Engineer: The target is an EFTu-like domain-containing translation elongation factor protein from Blastopirellula marina, possibly one domain of it: MQFTVEEVFYIQPPVDRVVLVGTITNGTVRVGDKLVVHTSAGPVDVDVDNIESIQQGDLKQASKGQQVGLTLTGIRSDQPSKGDRVTPRGGA

The starting design is a 76-residue minibinder: MEEKEEEKEEREEEREMLKKQYHEAFSALIKLREEEKEEIEEAENEEEIERIRREYQEKFQILQIIMQILYELLSQ

In silico complex, binder last:
């Protein structure tokens, strides 16, 4: 699974979640997945709390070619940037 | 405690409406970001770029608050 960040949004407290908008370039992401955001300051471990599709609304999973918003826990809004890659946690 | 079938159906309809509203707010954020990008590309100087970013930041903040309210309701 690979996803590239196109936009960063933030849902303020008490929700306090970062939303990464981007396109899935390989594989499948599912709600509950454990991922890594590769930021300029290093990798950040995140969990997927929600997936929102541009075309289909909320989804339990999304696959290659889909543009989605990934609602994440474990990351601050000032850490990710456009162009950052997102991959599965626990890669080789 | 028993729950009538009609009350369960009404809660599910309300939840679907909230999901639709969240999706609309999410879609509006994406459109605003695209509009901001277009205005910045046409801007002639740094002062104009800074003004555009400030104006759009206010709009983003409003939509993000709406998304916060809806996300919280959907999480109950």
């Amino acid at each position: 699974m690979q996803f590239t960040v196109e936009e960063v949004f933030y849902i303020q407290p008490p929700v306090d979640r970062v939303v990464l908008v981007g396109t899935i370039t390989n594989g499948t992401v599912r709600v509950g997945d454990k991922l890594v955001v590769h930021t300029s300051a290093g990798p950040v471990d995140v969990d997927v709390d929600n997936i929102e599709s541009i075309q289909q609304g909320d989804l339990k999973q999304a696959s290659k070619g889909q543009q989605v918003g990934l609602t994440l826990t474990g990351i601050r809004s000032d850490q990710p940037s456009k162009g950052d890659r997102v991959t599965p946690r626990g890669g080789a | 405690m028993e729950e009538k079938e009609e009350e369960k159906e009404e809660r599910e309809e309300e939840r679907e409406m909230l999901k639709k509203q969240y999706h609309e707010a999410f879609s509006a954020l994406i459109k605003l970001r695209e509009e901001e990008k277009e205005e910045i590309e046409e801007a002639e100087n740094e002062e104009e770029i800074e003004r555009i970013r400030r104006e759009y930041q206010e709009k983003f903040q409003i939509l993000q608050i709406i998304m916060q309210i809806l996300y919280e309701l959907l999480s109950q």

How does it sit?

Analyst: Two helices lie against the target's strands and loops. Helix 1 reaches from target Glu7 and Phe9 across Val21 and Ile54 to Asp58, while helix 2 covers the stretch from Ile11 to Val15. All structures and binding changes here are computed, not measured.

Engineer: The first variant combines E5G in helix 1 and L73I in helix 2, where neither original residue steadily touches the target. Does it reduce affinity?

Analyst: Yes, predicted affinity falls sharply, and no reliable pose emerges. Contacts don't explain this, though glycine and isoleucine both suit helices less well than the residues they replace. The start remains the incumbent, the best design so far.

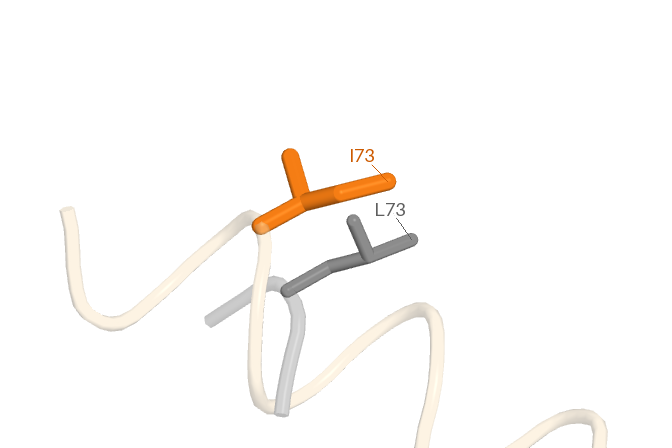
L73I has no target residue near enough to draw; close-ups show old side chains gray, new ones orange and target residues blue. Dashes in these pictures mark polar contacts in a single prediction; some don't hold up in repeat predictions, and the text doesn't count them.

Engineer: Binder His23 hydrogen-bonds to target Glu52 and the backbone of Ser53 and Ile54, while binder Glu72 grazes Pro14 and Val15. True or false: H23L with E72W boosts affinity.

Analyst: False; modelled affinity drops steeply, leaving the placement uncertain. Leucine cannot make those hydrogen bonds, but the bulky tryptophan may also contribute.

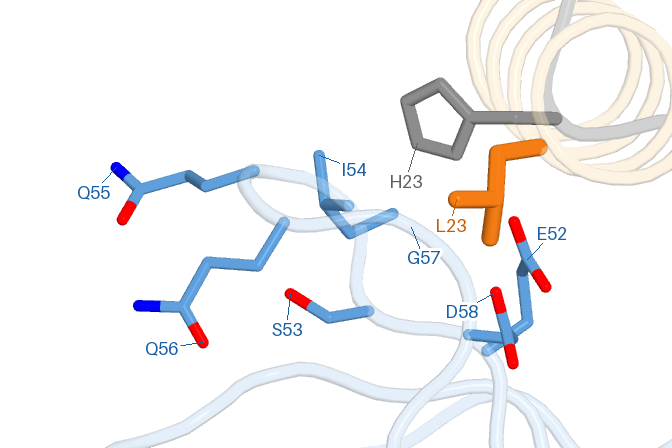
H23L, overlaid on the earlier pose, beside target Glu52, Ser53 and Ile54.

Engineer: Tyr22 in helix 1 rests against target Ile11 and Glu52. Does Y22L make a better binder?

Analyst: No, a much worse one is predicted, without a dependable pose. Leucine may be too short to replace the ring.

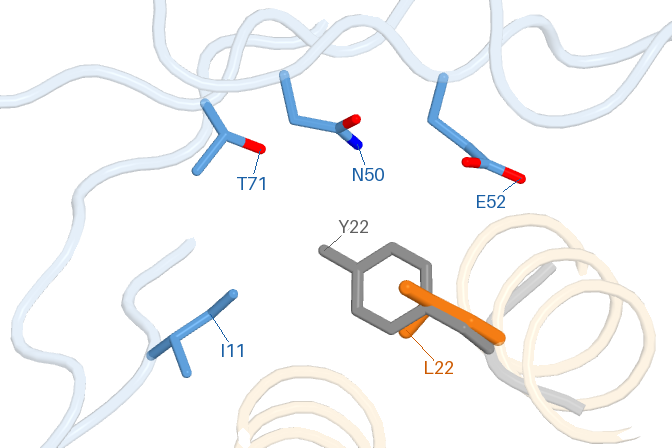
Y22L, overlaid on the earlier pose, near target Ile11 and Glu52.

Engineer: One turn along, Phe26 nestles among target Val21, Glu52, Ile54 and Gly69. Is F26I stronger than the incumbent?

Analyst: No, far weaker in the prediction, and its contacts are unresolved. A flat ring probably fits over the target's glycine better than a branched chain does.

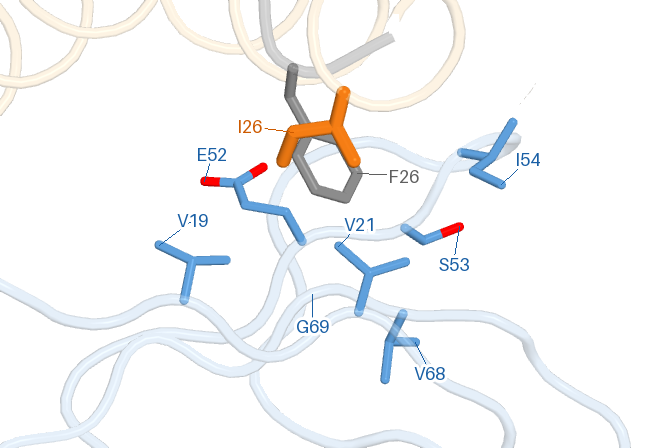
F26I among target Val21, Glu52, Ile54 and Gly69.

Engineer: In helix 2, Gln64 hydrogen-bonds to the target's Tyr10 backbone, and Glu72 skims Pro14 and Val15. Is Q64N with E72Q a weaker or stronger partner?

Analyst: Much weaker, by the computation, with no clear docking. Shortening one side chain or neutralizing the other could be responsible.

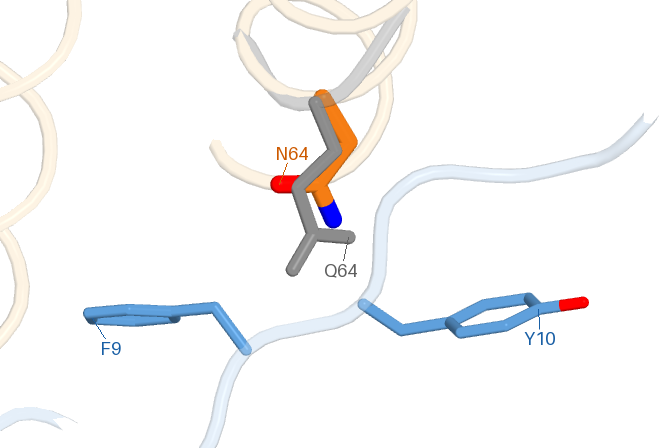
Q64N, overlaid on the earlier pose, near target Phe9 and Tyr10.

Engineer: Met67 in helix 2 leans on target Ile11. Is binding better with M67L?

Analyst: No, it is expected to be far worse, and the binder cannot be placed reliably. Methionine's flexible, unbranched chain may fit where leucine's fork cannot.

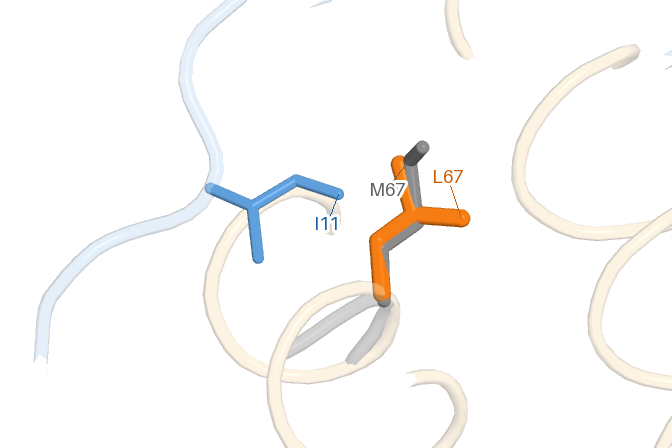
M67L, overlaid on the earlier pose, beside target Ile11.

Engineer: Arg33 in helix 1 lies against target Phe9 and forms a salt bridge with Glu7. Does R33I reduce affinity?

Analyst: Yes, computed affinity decreases greatly. No trustworthy pose results, plausibly because isoleucine has neither the charge nor the reach for that bridge.

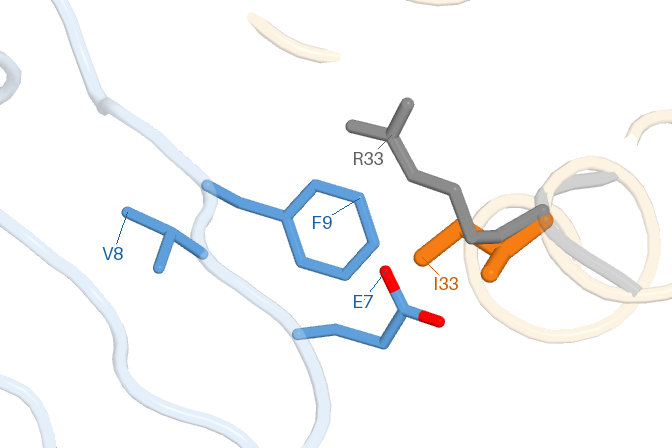
R33I, overlaid on the earlier pose, near target Glu7, Val8 and Phe9.

Engineer: Back to binder Tyr22, against target Ile11 and Glu52. True or false: Y22W raises affinity.

Analyst: False; predicted affinity plunges, and the arrangement is uncertain. Since leucine also loses, the site seems sensitive to shape, or perhaps needs the hydroxyl.

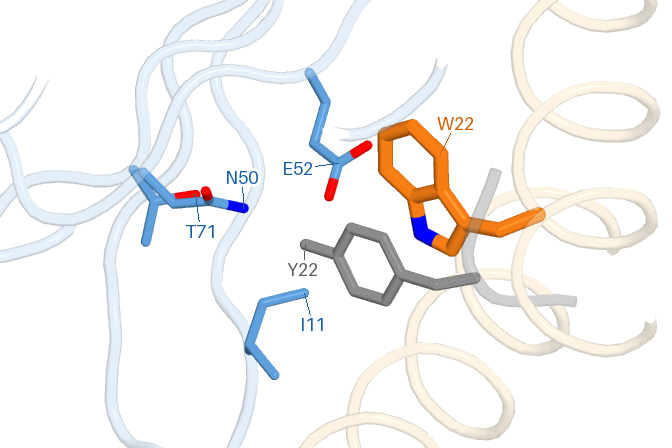
Y22W near target Ile11, Asn50, Glu52 and Thr71.

Engineer: Leu29 in helix 1 contacts target Phe9. Does L29K improve the binder?

Analyst: No, it is modelled as much worse, with no settled pose. Putting a charge against that nonpolar ring probably costs too much lost hydration.

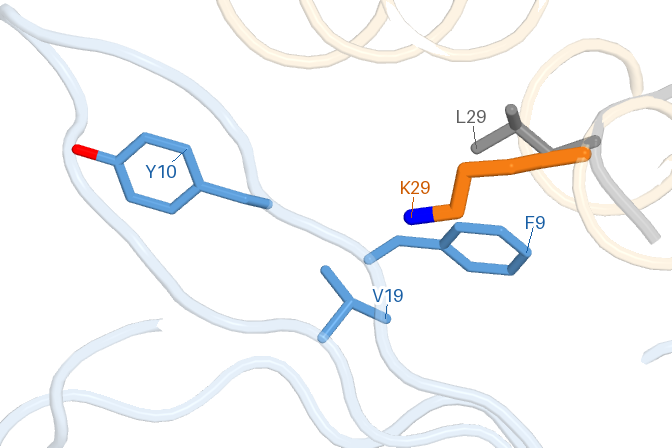
L29K, overlaid on the earlier pose, near target Phe9, Tyr10 and Val19.

Engineer: F26M replaces the binder's ring by target Val21 and Ile54, and I65L changes a helix 2 residue that brushes target Gln12. Is this pair stronger than the incumbent?

Analyst: No, it is predicted to be far weaker, with no contacts to trust. Losing the ring is a likely cause, although I65L isn't separated from it.

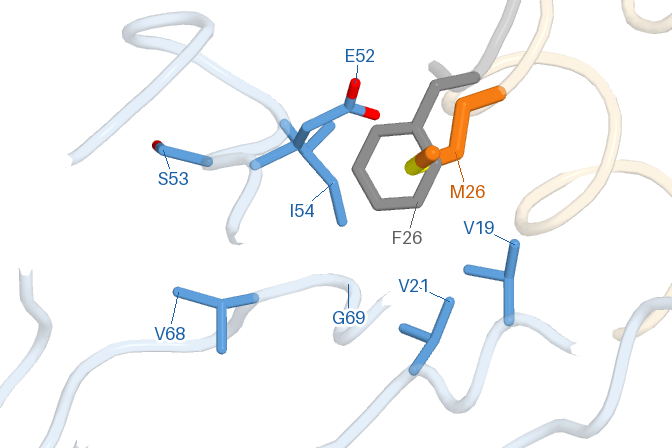
F26M among target Val21, Glu52, Ile54 and Gly69.

Engineer: Tyr71 in helix 2 touches target Ile11, Val15, Asn50 and Thr71 and hydrogen-bonds to Asp49; binder Glu72 just reaches the Pro14 loop. Is Y71M with E72A weaker or stronger?

Analyst: Far weaker, the prediction suggests, and its position is unclear. Methionine lacks tyrosine's broad face and hydroxyl, though removing the neighboring charge may matter too.

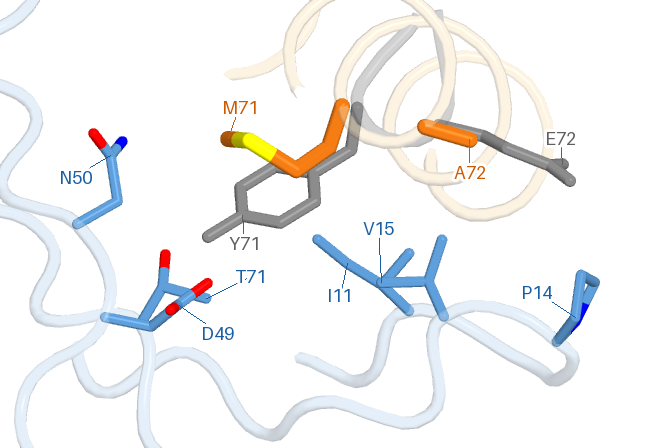
Y71M and E72A, overlaid on the earlier pose, near target Pro14, Val15 and Asp49.

Engineer: Take binder Phe26, on the target's Val21 patch, and Glu72, at the fringe of its Pro14 loop. Is binding better with F26L and E72Y?

Analyst: No, computed binding is much worse, without a convincing pose. That fits a preference for a ring at 26, but the tyrosine confounds it.

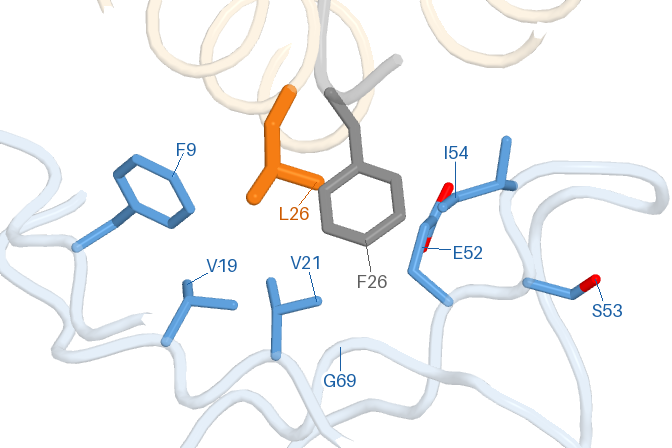
F26L near target Phe9, Val21, Ile54 and Gly69.

Engineer: In helix 2, Ile65 grazes target Gln12, and Gln68 lies along Ile11, Gln12, Pro14 and Val15. Does I65N with Q68E reduce affinity?

Analyst: Yes, a large loss is predicted, and the docking is undetermined. Glutamate may suit that mostly nonpolar stretch poorly, or asparagine may weaken the helix.

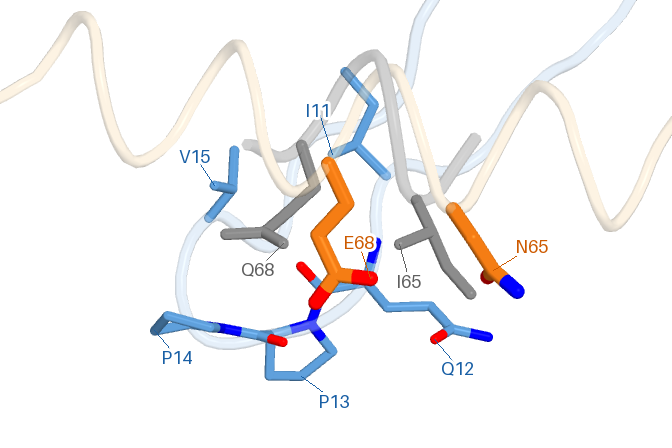
Q68E and I65N beside target Ile11 through Val15.

Engineer: True or false: M67F, at the binder's methionine contact with target Ile11, boosts affinity.

Analyst: False; modelled affinity goes far down, with no secure placement. Given the leucine result, hydrophobicity alone seems insufficient here.

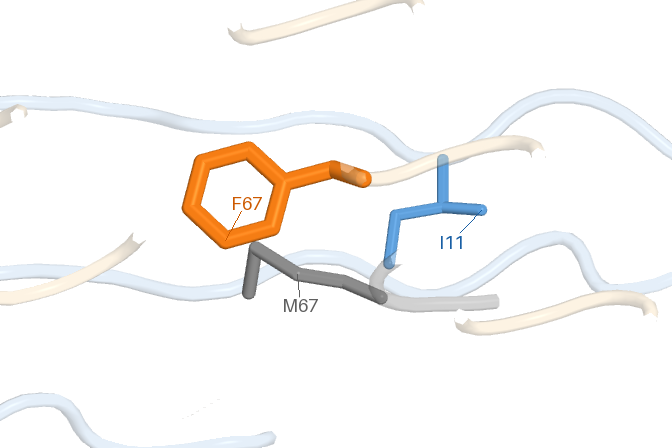
M67F beside target Ile11.

Engineer: Phe60 in helix 2 only brushes target Phe9. Does F60E make a better binder?

Analyst: Yes, it is predicted to, and it becomes the incumbent. Glu60 makes no steady target contact. Elsewhere, binder Ile30 gains contact with target Phe9 and binder Arg33 hydrogen-bonds to the Val8 backbone, while binder Tyr22 loses Ile11. Removing the bulky ring may let the helices settle differently.

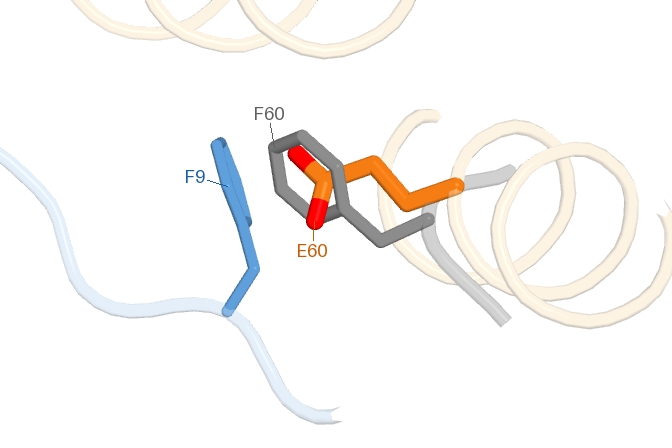
F60E near target Phe9.

Engineer: With F60E carried forward, binder Glu72 still skims target Pro14 and Val15. Is E72Y alone stronger than the incumbent?

Analyst: No, it is computed to be far weaker and lacks a reliable pose. Such light contacts don't explain that, but it cautions against blaming F26L alone for the earlier pair.

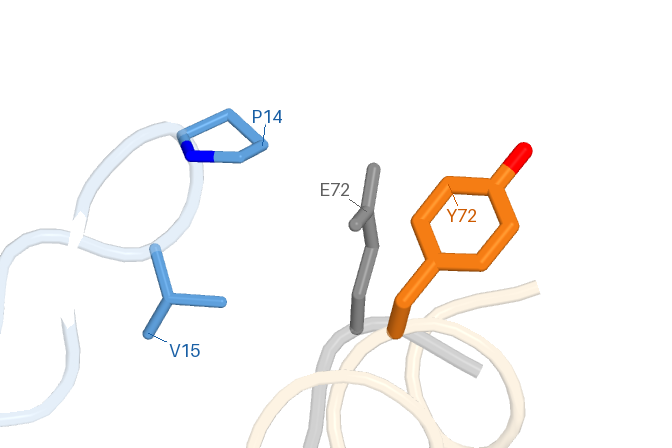
E72Y, overlaid on the earlier pose, beside target Pro14 and Val15.

Engineer: Binder Gln64 now only grazes target Phe9 and Tyr10, while binder Tyr71 keeps its packing and its bond to Asp49. Is Q64Y with Y71N a weaker or stronger partner?

Analyst: Much weaker, as modelled, with contacts left uncertain. Asparagine probably cannot span Tyr71's site, though added bulk at 64 could also hurt.

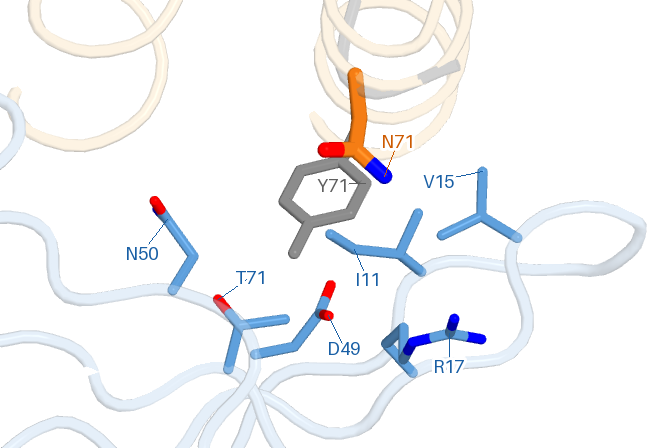
Y71N, overlaid on the earlier pose, near target Val15, Asp49, Asn50 and Thr71.

Engineer: Lys37 in helix 1 has no lasting target contact. Is binding better with K37N?

Analyst: Yes, predicted binding improves, and K37N joins F60E in the incumbent. Asn37 hydrogen-bonds to target Glu7, although binder Ile30 loses contact with Ile54. The short amide may be better positioned for that glutamate than the long, mobile lysine.

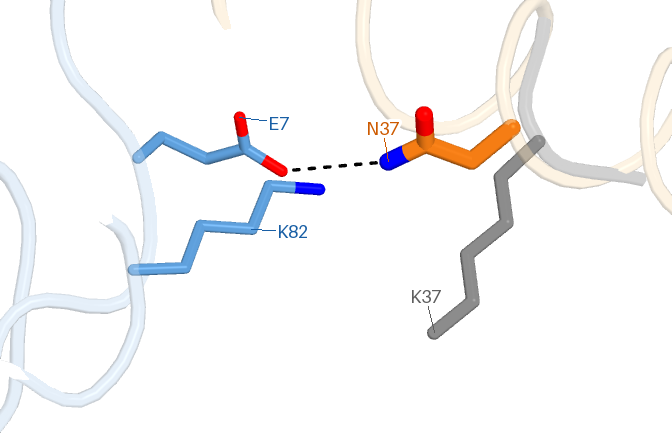
K37N near target Glu7 and Lys82.

Engineer: Ile30 in helix 1 now rests on target Phe9 and Val21, and binder Gln64 lightly touches Phe9, Tyr10 and Ile11. Does I30V with Q64L reduce affinity?

Analyst: No, predicted affinity increases, so both are kept. Val30 sits against target Val21 and Ile54, Leu64 keeps the same light contacts, and binder Arg33 loses its bond to Val8. Valine may fit the patch better, or leucine may stabilize helix 2; neither can be credited alone.

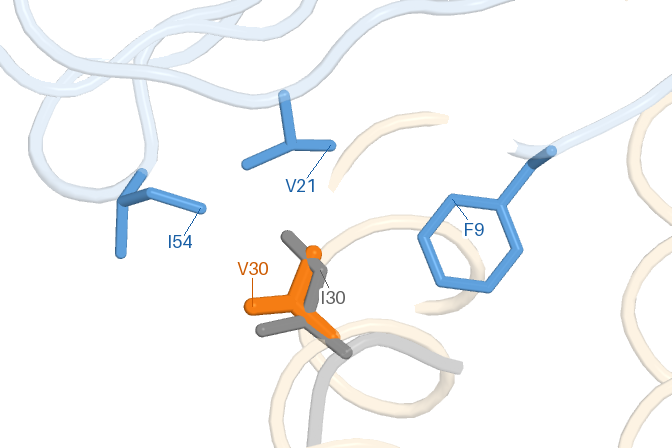
I30V near target Phe9, Val21 and Ile54.

Engineer: Which design is best overall?

Analyst: The one carrying I30V, K37N, F60E and Q64L, which has a confidently modelled interface and is predicted to bind far better than the start: MEEKEEEKEEREEEREMLKKQYHEAFSALVKLREEENEEIEEAENEEEIERIRREYQEKEQILLIIMQILYELLSQ

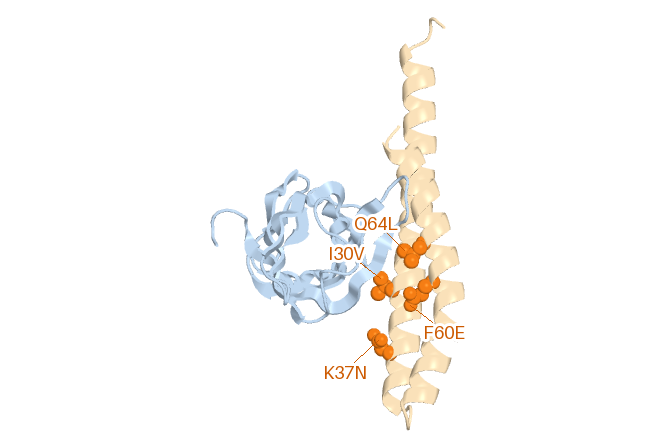
The final complex, with the target pale blue, the binder pale orange and the substituted side chains as orange spheres.

Engineer: What does this target want from a binder?

Analyst: The predictions favor a nonpolar center with polar partners around it. On helix 1, that means Phe26 and Val30 over target Val21 and Ile54, Leu29 on target Phe9, and Tyr22 against target Glu52. Around them, binder His23 bonds to the target backbone, Lys19 pairs with target Asp58, and Arg33 and Asn37 share target Glu7.

On helix 2, they favor neutral Gln68 along the target's Ile11 to Val15 stretch, Tyr71 reaching target Asp49, and Glu72 beside target Pro14. The evidence for binder positions 23, 68 and 71 comes only from paired substitutions, and Lys19 is untested. Flexible methionine is preferred at 67, although it makes no steady contact in the final design, and glutamate beats phenylalanine at the peripheral position 60.

The predictions argue against resizing the binder's interface rings, putting lysine at 29, removing the salt bridge at 33, or placing an aromatic side chain at 67 or 72.